# Mutating a nanobody against a bacterial AMP-binding enzyme

The target, a bacterial AMP-binding enzyme or one domain of it: MIVSAGYNIAGPEVEEALMRHPDVVEAAVIGRPDEARGHVVVAFAVLRAGARSDTEALRAFVKTELAPYKCPREIVLLDSLPRTATGKLQRFLLRTGSETGTDATADTHDDQR

The starting nanobody, numbered sequentially like the target: QVQLVESGGGLVQAGGSLRLSCAASGYTLSDYDHGWFRQAPGKEREGVAAMRKSGRSTLYADSVKGRFTISRDKGKNTVYLQMDSLKPEDTATYYCAAYHFRNLSPSAIQWGQGTQVTVSS

In silico complex, binder last:
């Protein structure tokens, strides 16, 4: 369950809406922390080979399928979703691509710490 | 050829610390995102810590936040996981991974061989 600006949003509902698009083979949805809304919906989609849809086309499609507050703030296209050898979705890896960075760096200088 | 070699695992008492190293070869650290994952016997591999290729963004699993720190040294082409306040439930084989976020297929993620961490109570 993703909470965005006080609304409860079921990730699977957003995933199913995306999957109704004929170009979408797989979809996954996470909540990303957001200063103003608490969280925002971020969706990840894998398109069929040869598909020409872009993220704006997908967002327009999802807006016809879902109430406005459930629609993803961002849709990210991936070549594939991150799964274990047994097929389980590794949502941790999705979070790494949607995470807002900090100004402080995790890099160390070239020397040991 | 991309290669990752983990080291620094071992047996440690609960409350202790270890630093894992992941020596990378065949690429420059800034070309890939990196993560540390762990797998306990009978369990699926789970993400522990990650760092974007820019080095400006890190992410931690809730179970390790505040105790573990991912870092890297570009001069040594090495990624680190500092593990403090270790608990018996941290016992697992730890793997370093290199990947590009856009290409998250299993075959596109480069894994090391793993290093064992055992935390005794």
């Amino acid at each position: 369950m993703i909470v965005s600006a006080g609304y409860n949003i079921a990730g699977p509902e957003v995933e199913e809406a995306l999957m109704r698009h004929p170009d979408v083979v797989e979809a996954a949805v996470i909540g990303r922390p957001d200063e103003a809304r608490g969280h925002v919906v971020v969706a990840f989609a894998v398109l069929r080979a040869g598909a020409r849809s872009d993220t704006e086309a997908l967002r327009a499609f999802v807006k016809t399928e879902l109430a406005p507050y459930k629609c993803p703030r961002e849709i990210v296209l991936l070549d594939s979703l991150p799964r274990t050898a047994t097929g389980k979705l590794q949502r941790f890896l999705l979070r790494t691509g949607s995470e807002t960075g900090t100004d402080a760096t995790a890099d160390t200088h070239d020397d040991q710490r | 050829q991309v290669q990752l070699v983990e080291s620094g695992g071992g047996l440690v008492q609960a409350g202790g610390s270890l630093r894992l190293s992941c020596a990378a070869s065949g690429y420059t650290l800034s070309d890939y995102d990196h993560g540390w994952f762990r797998q306990a016997p009978g369990k699926e591999r789970e993400g522990v810590a990650a760092m974007r290729k820019s080095g400006r963004s890190t992410l931690y699993a809730d179970s390790v936040k505040g105790r573990f720190t991912i870092s890297r040294d570009k001069g040594k082409n090495t990624v680190y996981l500092q593990m403090d306040s270790l608990k018996p439930e941290d016992t697992a084989t730890y793997y370093c991974a290199a990947y590009h976020f856009r290409n998250l297929s299993p075959s596109a993620i480069q894994w090391g061989q793993g290093t064992q961490v055992t935390v005794s109570s």

All structures and binding outcomes here are computational predictions, and none has been measured.

1. What does R102Y/L104G do to CDR3? The binder's R102 forms a salt bridge with target D79 and hydrogen-bonds to the backbone at L77 and D79, while its L104 rests against target P82. The pair is predicted to be damaging, so the starting design remains the template. No reliable pose emerges. Losing a charge and a hydrophobic side chain together may loosen the loop's hold.

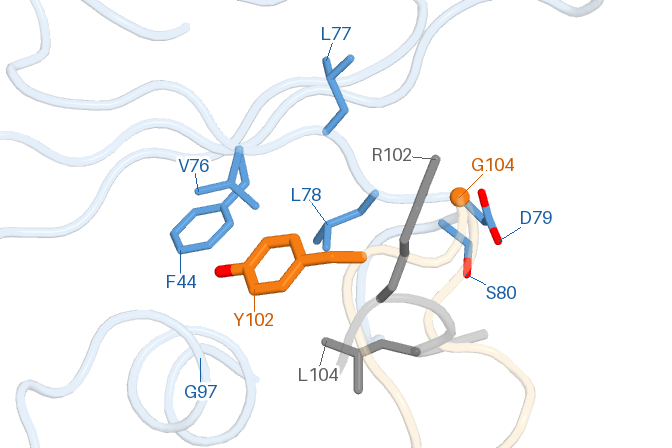
R102Y/L104G near target L77, L78 and D79, with old side chains in gray, new ones in orange and target residues in blue. Here and below, any dashes link polar atoms that lie close in one sampled model; the description keeps to bonds found in a majority of the models.

2. How does R102S fare on its own? It removes the same arginine and its salt bridge to target D79. The mutation is predicted to be tolerated, with no real gain, and is not kept. Serine retains the backbone-to-backbone hydrogen bond with D79, which suggests that this pose depends little on the arginine side chain.

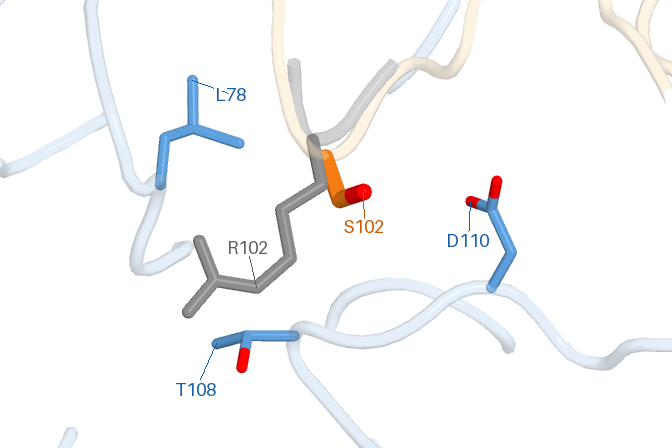
R102S with target L78, T108 and D110.

3. What about N103Y/L104N? The binder's N103 only grazes target D79, and its L104 contacts target P82. This variant is predicted to bind more weakly and is dropped. Its placement is uncertain. Asparagine may be a poor partner for the nonpolar proline ring, but the added tyrosine could also be responsible.

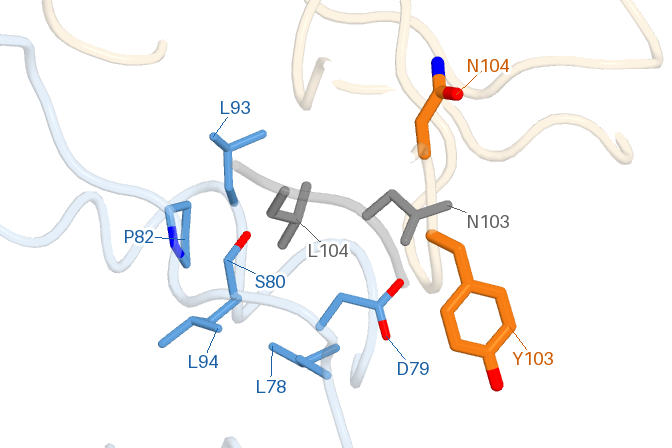
N103Y/L104N beside target D79, S80 and P82.

4. How does the binder respond to G55K/Y99I? Its G55 in CDR2 has no lasting target contact, while its Y99 in CDR3 leans on L93 in a target helix. Weaker binding is predicted, and the template stands. Without a dependable pose, the cause is open: isoleucine may cover L93 less well than a ring, or CDR2 may miss the flexibility of glycine.

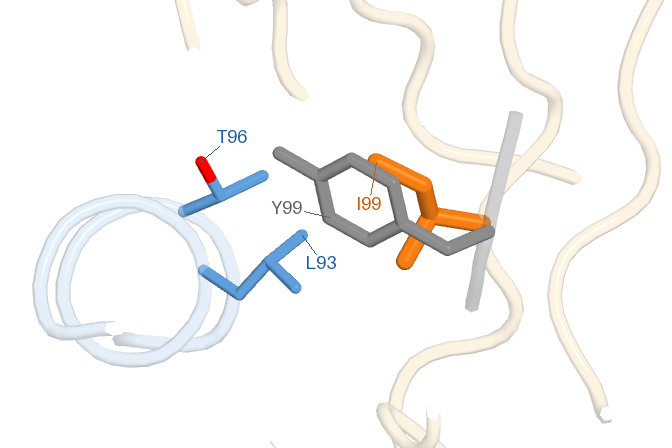
Y99I near target L93 and T96.

5. What happens with M51W/L59K in CDR2? The binder's M51 makes no consistent contact, but its L59 lies across target F92, R95, T96 and E99. The combination is predicted to be damaging and is set aside. The model finds no convincing arrangement. Lysine beside F92 and the positive R95 is a plausible problem, though the bulky tryptophan could also disturb the loop.

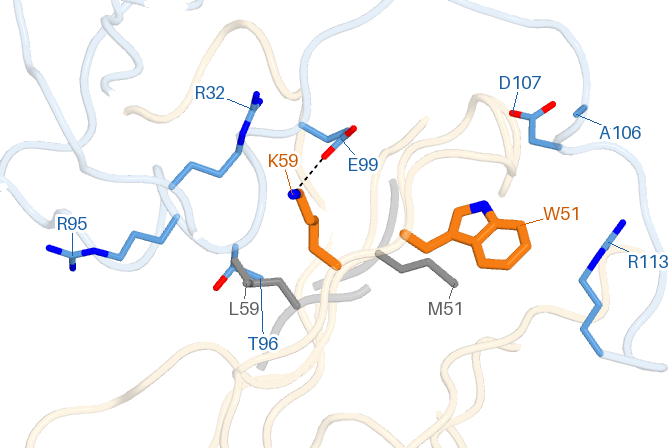
M51W/L59K with target R95, T96 and E99.

6. What follows from L104R/I109W? The binder's L104 sits on target P82, and its I109 just reaches target L93. The prediction is for weaker binding, so neither mutation is kept. There is no trustworthy pose, and thus no contacts to explain the result or divide the blame.

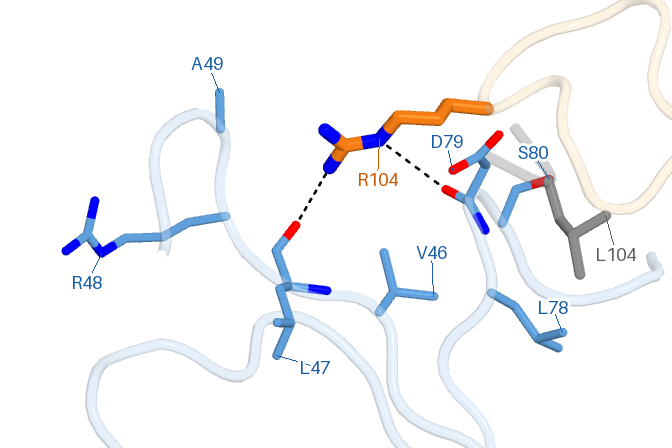
L104R with target L78, D79 and S80.

7. And if the pair is F101Y/L104R? Along with the leucine on target P82, this replaces the binder's F101, which nestles among target F44, L78, L94 and G97. Predicted binding is essentially unchanged, and the template stays. The binder shifts: its Y101 hydrogen-bonds to the backbone of target L93, and its R104 pairs with target E74 but approaches the like-charged R32. The backbone bonds from binder R102 disappear, so gains and losses may cancel.

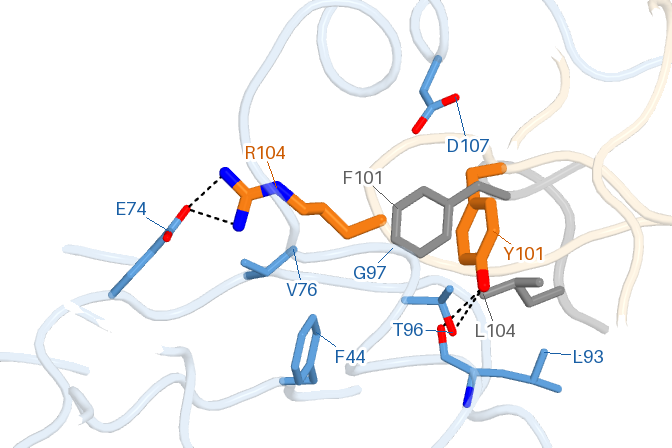
F101Y/L104R among target E74, V76, L93 and T96.

8. Where does Y99W/F101H lead? The binder's Y99 touches target L93, and its F101 occupies the largely hydrophobic patch around target F44, L78 and L94. The pair is predicted to be strongly advantageous and becomes the template. In a shifted pose, binder W99 covers both L93 and T96 of the target helix, while H101 only brushes target T96 and E99. Binder E44 also gains a hydrogen bond to target T84. The broad indole probably suits the helix surface, and giving up phenylalanine may let the loop resettle, but neither mutation is tested alone.

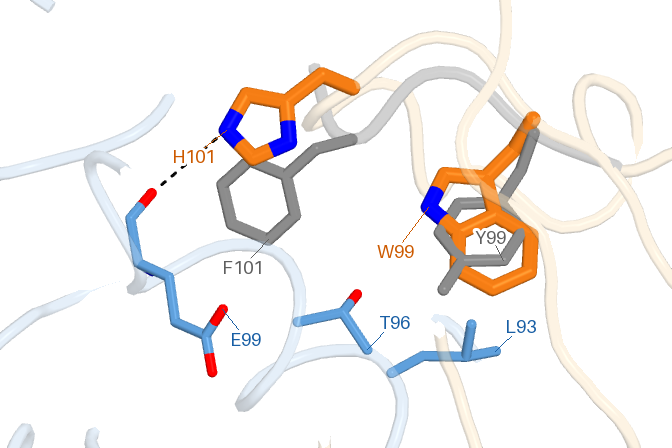
Y99W/F101H beside target L93, T96 and E99.

9. What does L104Y change? In the new template, the binder's L104 contacts target P82, L93 and L94. The variant is predicted to bind more tightly and is carried forward. The tyrosine packs against target L78, P82 and L93, and hydrogen-bonds to T96 and the backbone of L93 and G97. It seems to suit a site that offers both nonpolar surface for a ring and polar partners for a hydroxyl.

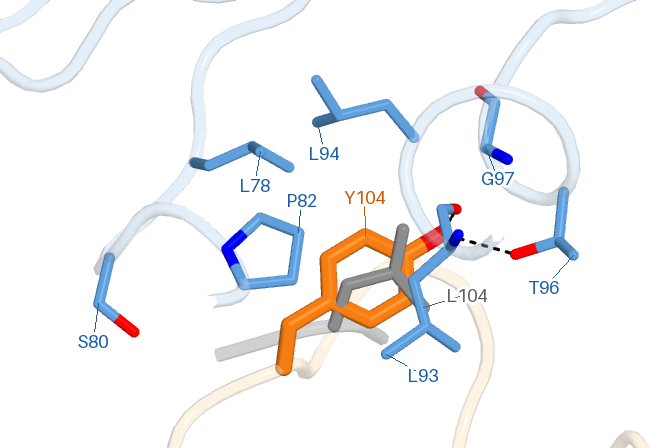
L104Y among target L78, P82, L93, T96 and G97.

10. Does S57Y make a difference? The binder's S57, in CDR2, has only glancing contact with target D107. The mutation is predicted to be neutral and is left behind. The pose moves, yet the tyrosine merely skims target E99, T100, G101 and D103. This polar loop apparently gives a large ring little to settle against.

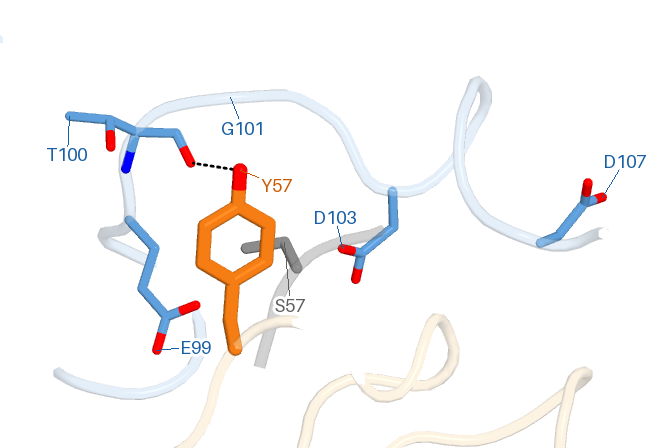
S57Y near target E99, T100, G101 and D103.

11. What comes of R52H/I109L? The binder's R52 hydrogen-bonds to the backbone of target S98, and its I109 is still at the fringe of target L93. Tighter binding is predicted, making this the next template. The binder moves so that H52 lies along target E99, T100 and G101, and L109 packs properly on L93. Binder S57 and H101 both gain hydrogen bonds to target E99, while binder E44 lets go of target T84, T86 and K88. A closer fit along the helix and following loop probably outweighs those losses, though the credit cannot be split.

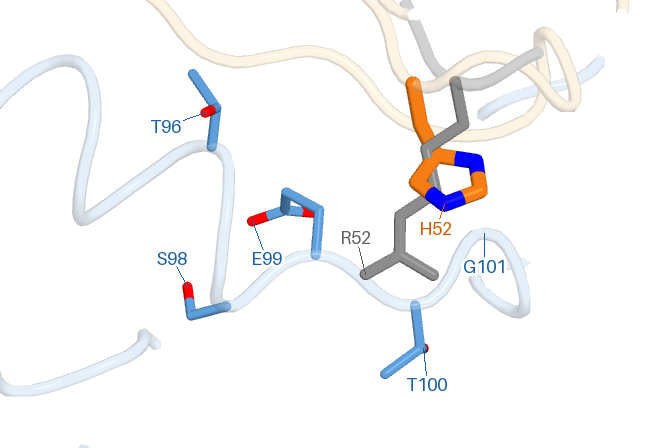
R52H with target S98, E99, T100 and G101.

12. What does R102S do in this template? The binder's R102 now forms a salt bridge with target E74, lies against V76, L78 and G97, and hydrogen-bonds to the G97 backbone. This time the mutation is predicted to be severely damaging, and arginine stays. Serine scarcely reaches target L78 and D79, and the pose shifts. The contrast with trial 2 suggests that arginine became important once the new pose put both its charge and its long stem to use.

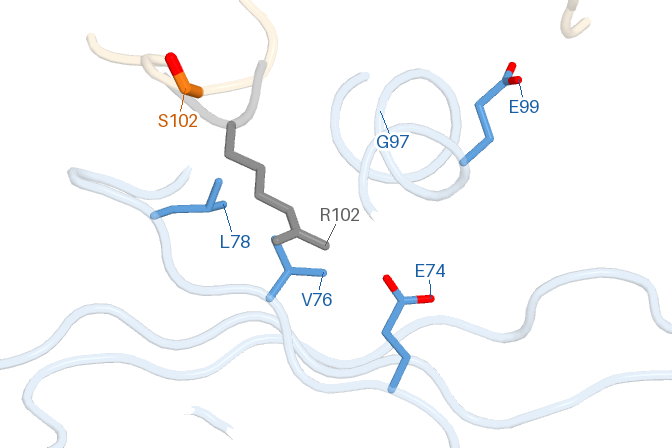
R102S near target E74, V76, L78 and G97.

13. How about S57N/L109Q? The binder's S57 hydrogen-bonds to target E99, and its L109 rests on target L93. The variant is predicted to bind far more weakly and is discarded. With the binder displaced, N57 only grazes target E99 and T100, and Q109 makes little contact with target Q90 and L93. Losing the hydrogen bond could matter, as could putting a polar amide against leucine.

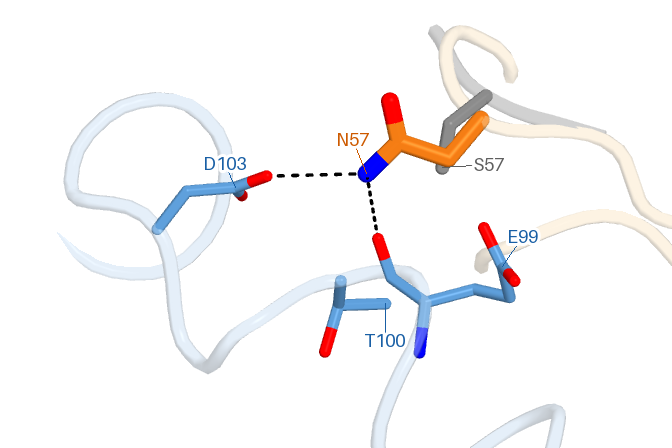
S57N beside target E99, T100 and D103.

14. What is the effect of R56S? The binder's R56, in CDR2, lies against target G101 and A106. The change is predicted to be tolerated without improving binding, so the template is unchanged. Serine hydrogen-bonds to the G101 backbone, perhaps making up for the lost packing. A salt bridge between binder R72 and target D110 also disappears, at no evident cost.

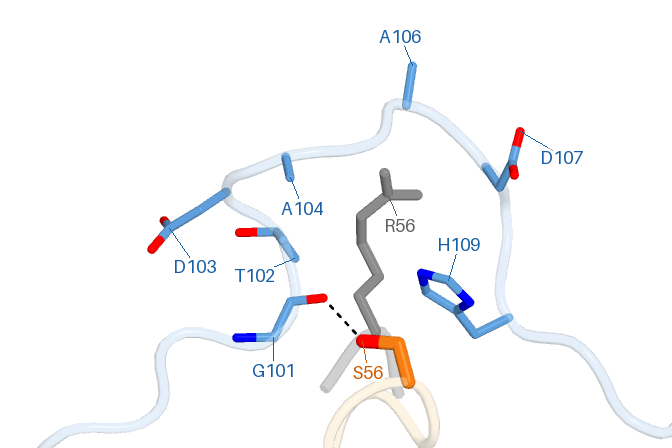
R56S with target G101, D103 and A106.

15. What happens when threonines go in, as W99T/R102T? The binder's W99 covers target L93 and T96, and its R102 reaches across target V76 and L78 to E74. The pair is predicted to be heavily damaging and is not adopted. No credible pose is found. Threonine is probably too short for either job, though trial 12 suggests that losing the arginine could alone account for a large drop.

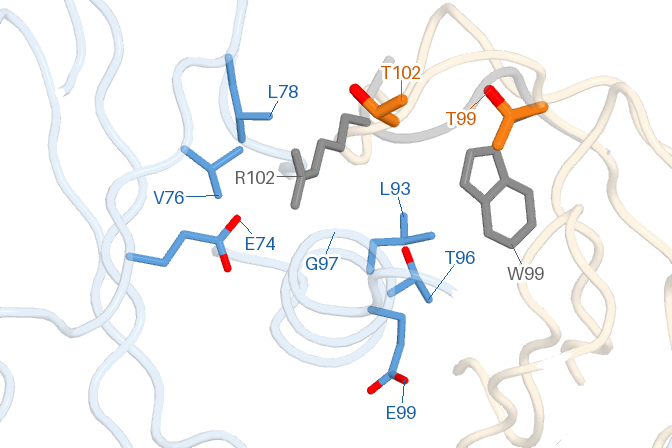
W99T/R102T near target E74, V76, L93 and T96.

16. Does M51S matter? The binder's M51 has no stable contact with the target. Predicted binding stays about level, and methionine is retained. Serine makes no lasting contact either, so this position seems to contribute little directly. The bridge from binder R72 to target D110 again proves dispensable in the model.

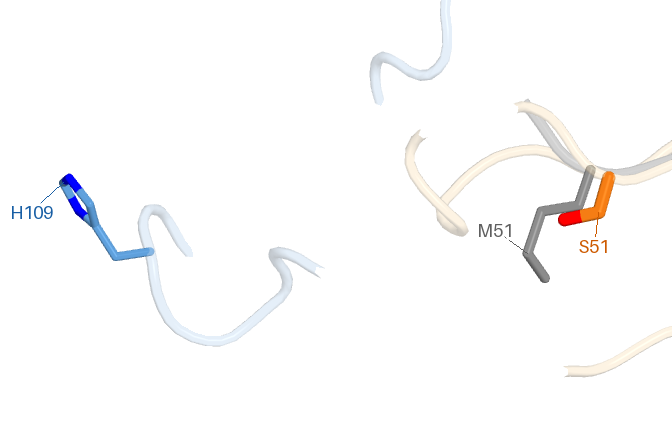
M51S with target H109.

17. How does W99S/S105Q fare? The binder's W99 sits on target L93 and T96, and its S105 uses its backbone to hydrogen-bond to target S80. Much weaker binding is predicted, so the template holds. The model cannot place this variant with confidence. Glutamine retains the backbone groups, making the lost tryptophan a likely cause, although crowding at binder position 105 cannot be excluded.

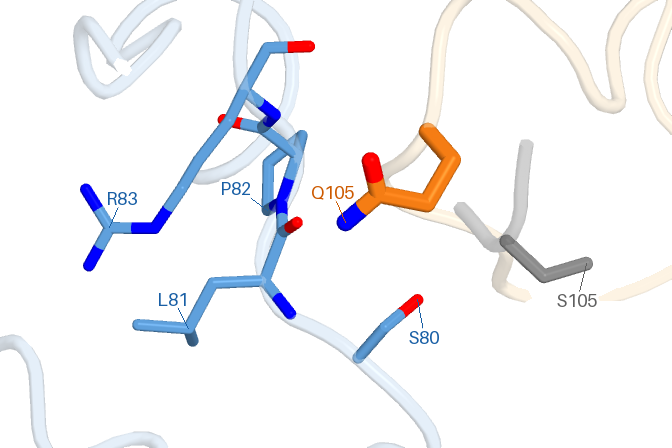
S105Q beside target S80, L81 and P82.

18. What if leucine returns, through Y104L? The binder's Y104 packs on target L78, P82 and L93 and hydrogen-bonds with S80, L93, T96 and G97. The reversal is predicted to be damaging, and tyrosine stays. Leucine keeps the same three packing partners but none of the hydrogen bonds. Together with trial 9, this suggests that tyrosine's advantage lies largely in its polar contacts.

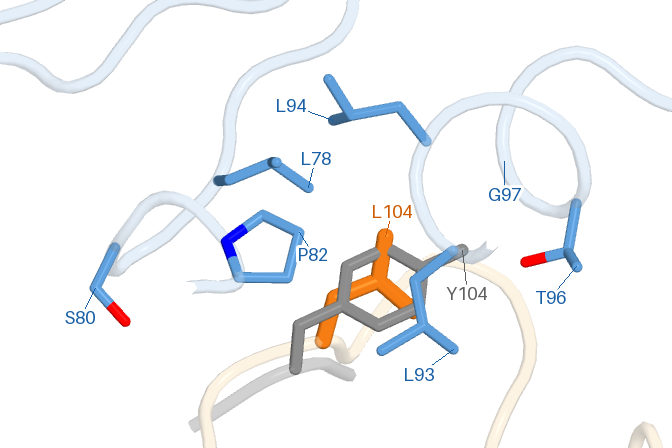
Y104L among target L78, S80, P82, L93 and T96.

The best design is the template from trial 11. It carries R52H/Y99W/F101H/L104Y/I109L and is predicted to bind far more tightly than the starting nanobody.

Its sequence: QVQLVESGGGLVQAGGSLRLSCAASGYTLSDYDHGWFRQAPGKEREGVAAMHKSGRSTLYADSVKGRFTISRDKGKNTVYLQMDSLKPEDTATYYCAAWHHRNYSPSALQWGQGTQVTVSS

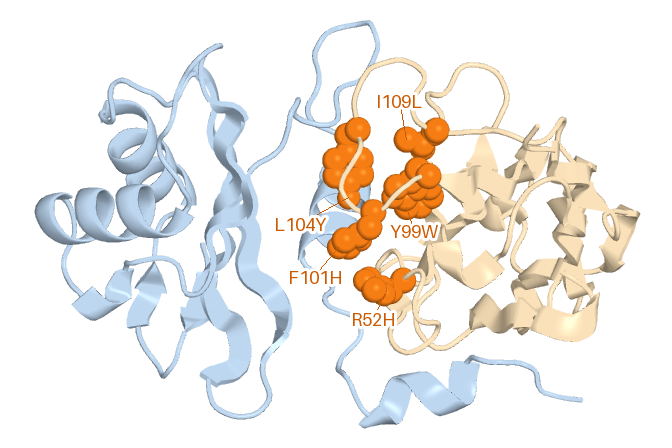
The final complex, with the target in pale blue, the binder in pale orange and side chains that differ from the start as orange spheres.

The predictions favor a binder that covers the target helix from F92 to G97 with hydrophobic and aromatic side chains. In this design, binder W99 and L109 meet target L93, while binder F37 and L59 cover target F92. The clearest single-position evidence is for two CDR3 residues: a tyrosine at 104, which both packs and hydrogen-bonds between the helix and target P82, and an arginine at 102, long enough to cross target V76 and L78 and pair with E74.

Along the target loop from E99 to G101, the predictions favor modestly sized polar residues, here binder H52, S57 and H101, although none of their benefits is isolated. Binder positions 51 and 56 accept serine with little change.

In this pose, the predictions argue against shortening binder R102 or giving up the hydrogen bonds of Y104. On evidence from paired mutations only, they also disfavor small residues at binder position 99 and polar or charged replacements for the leucines at 59 and 109.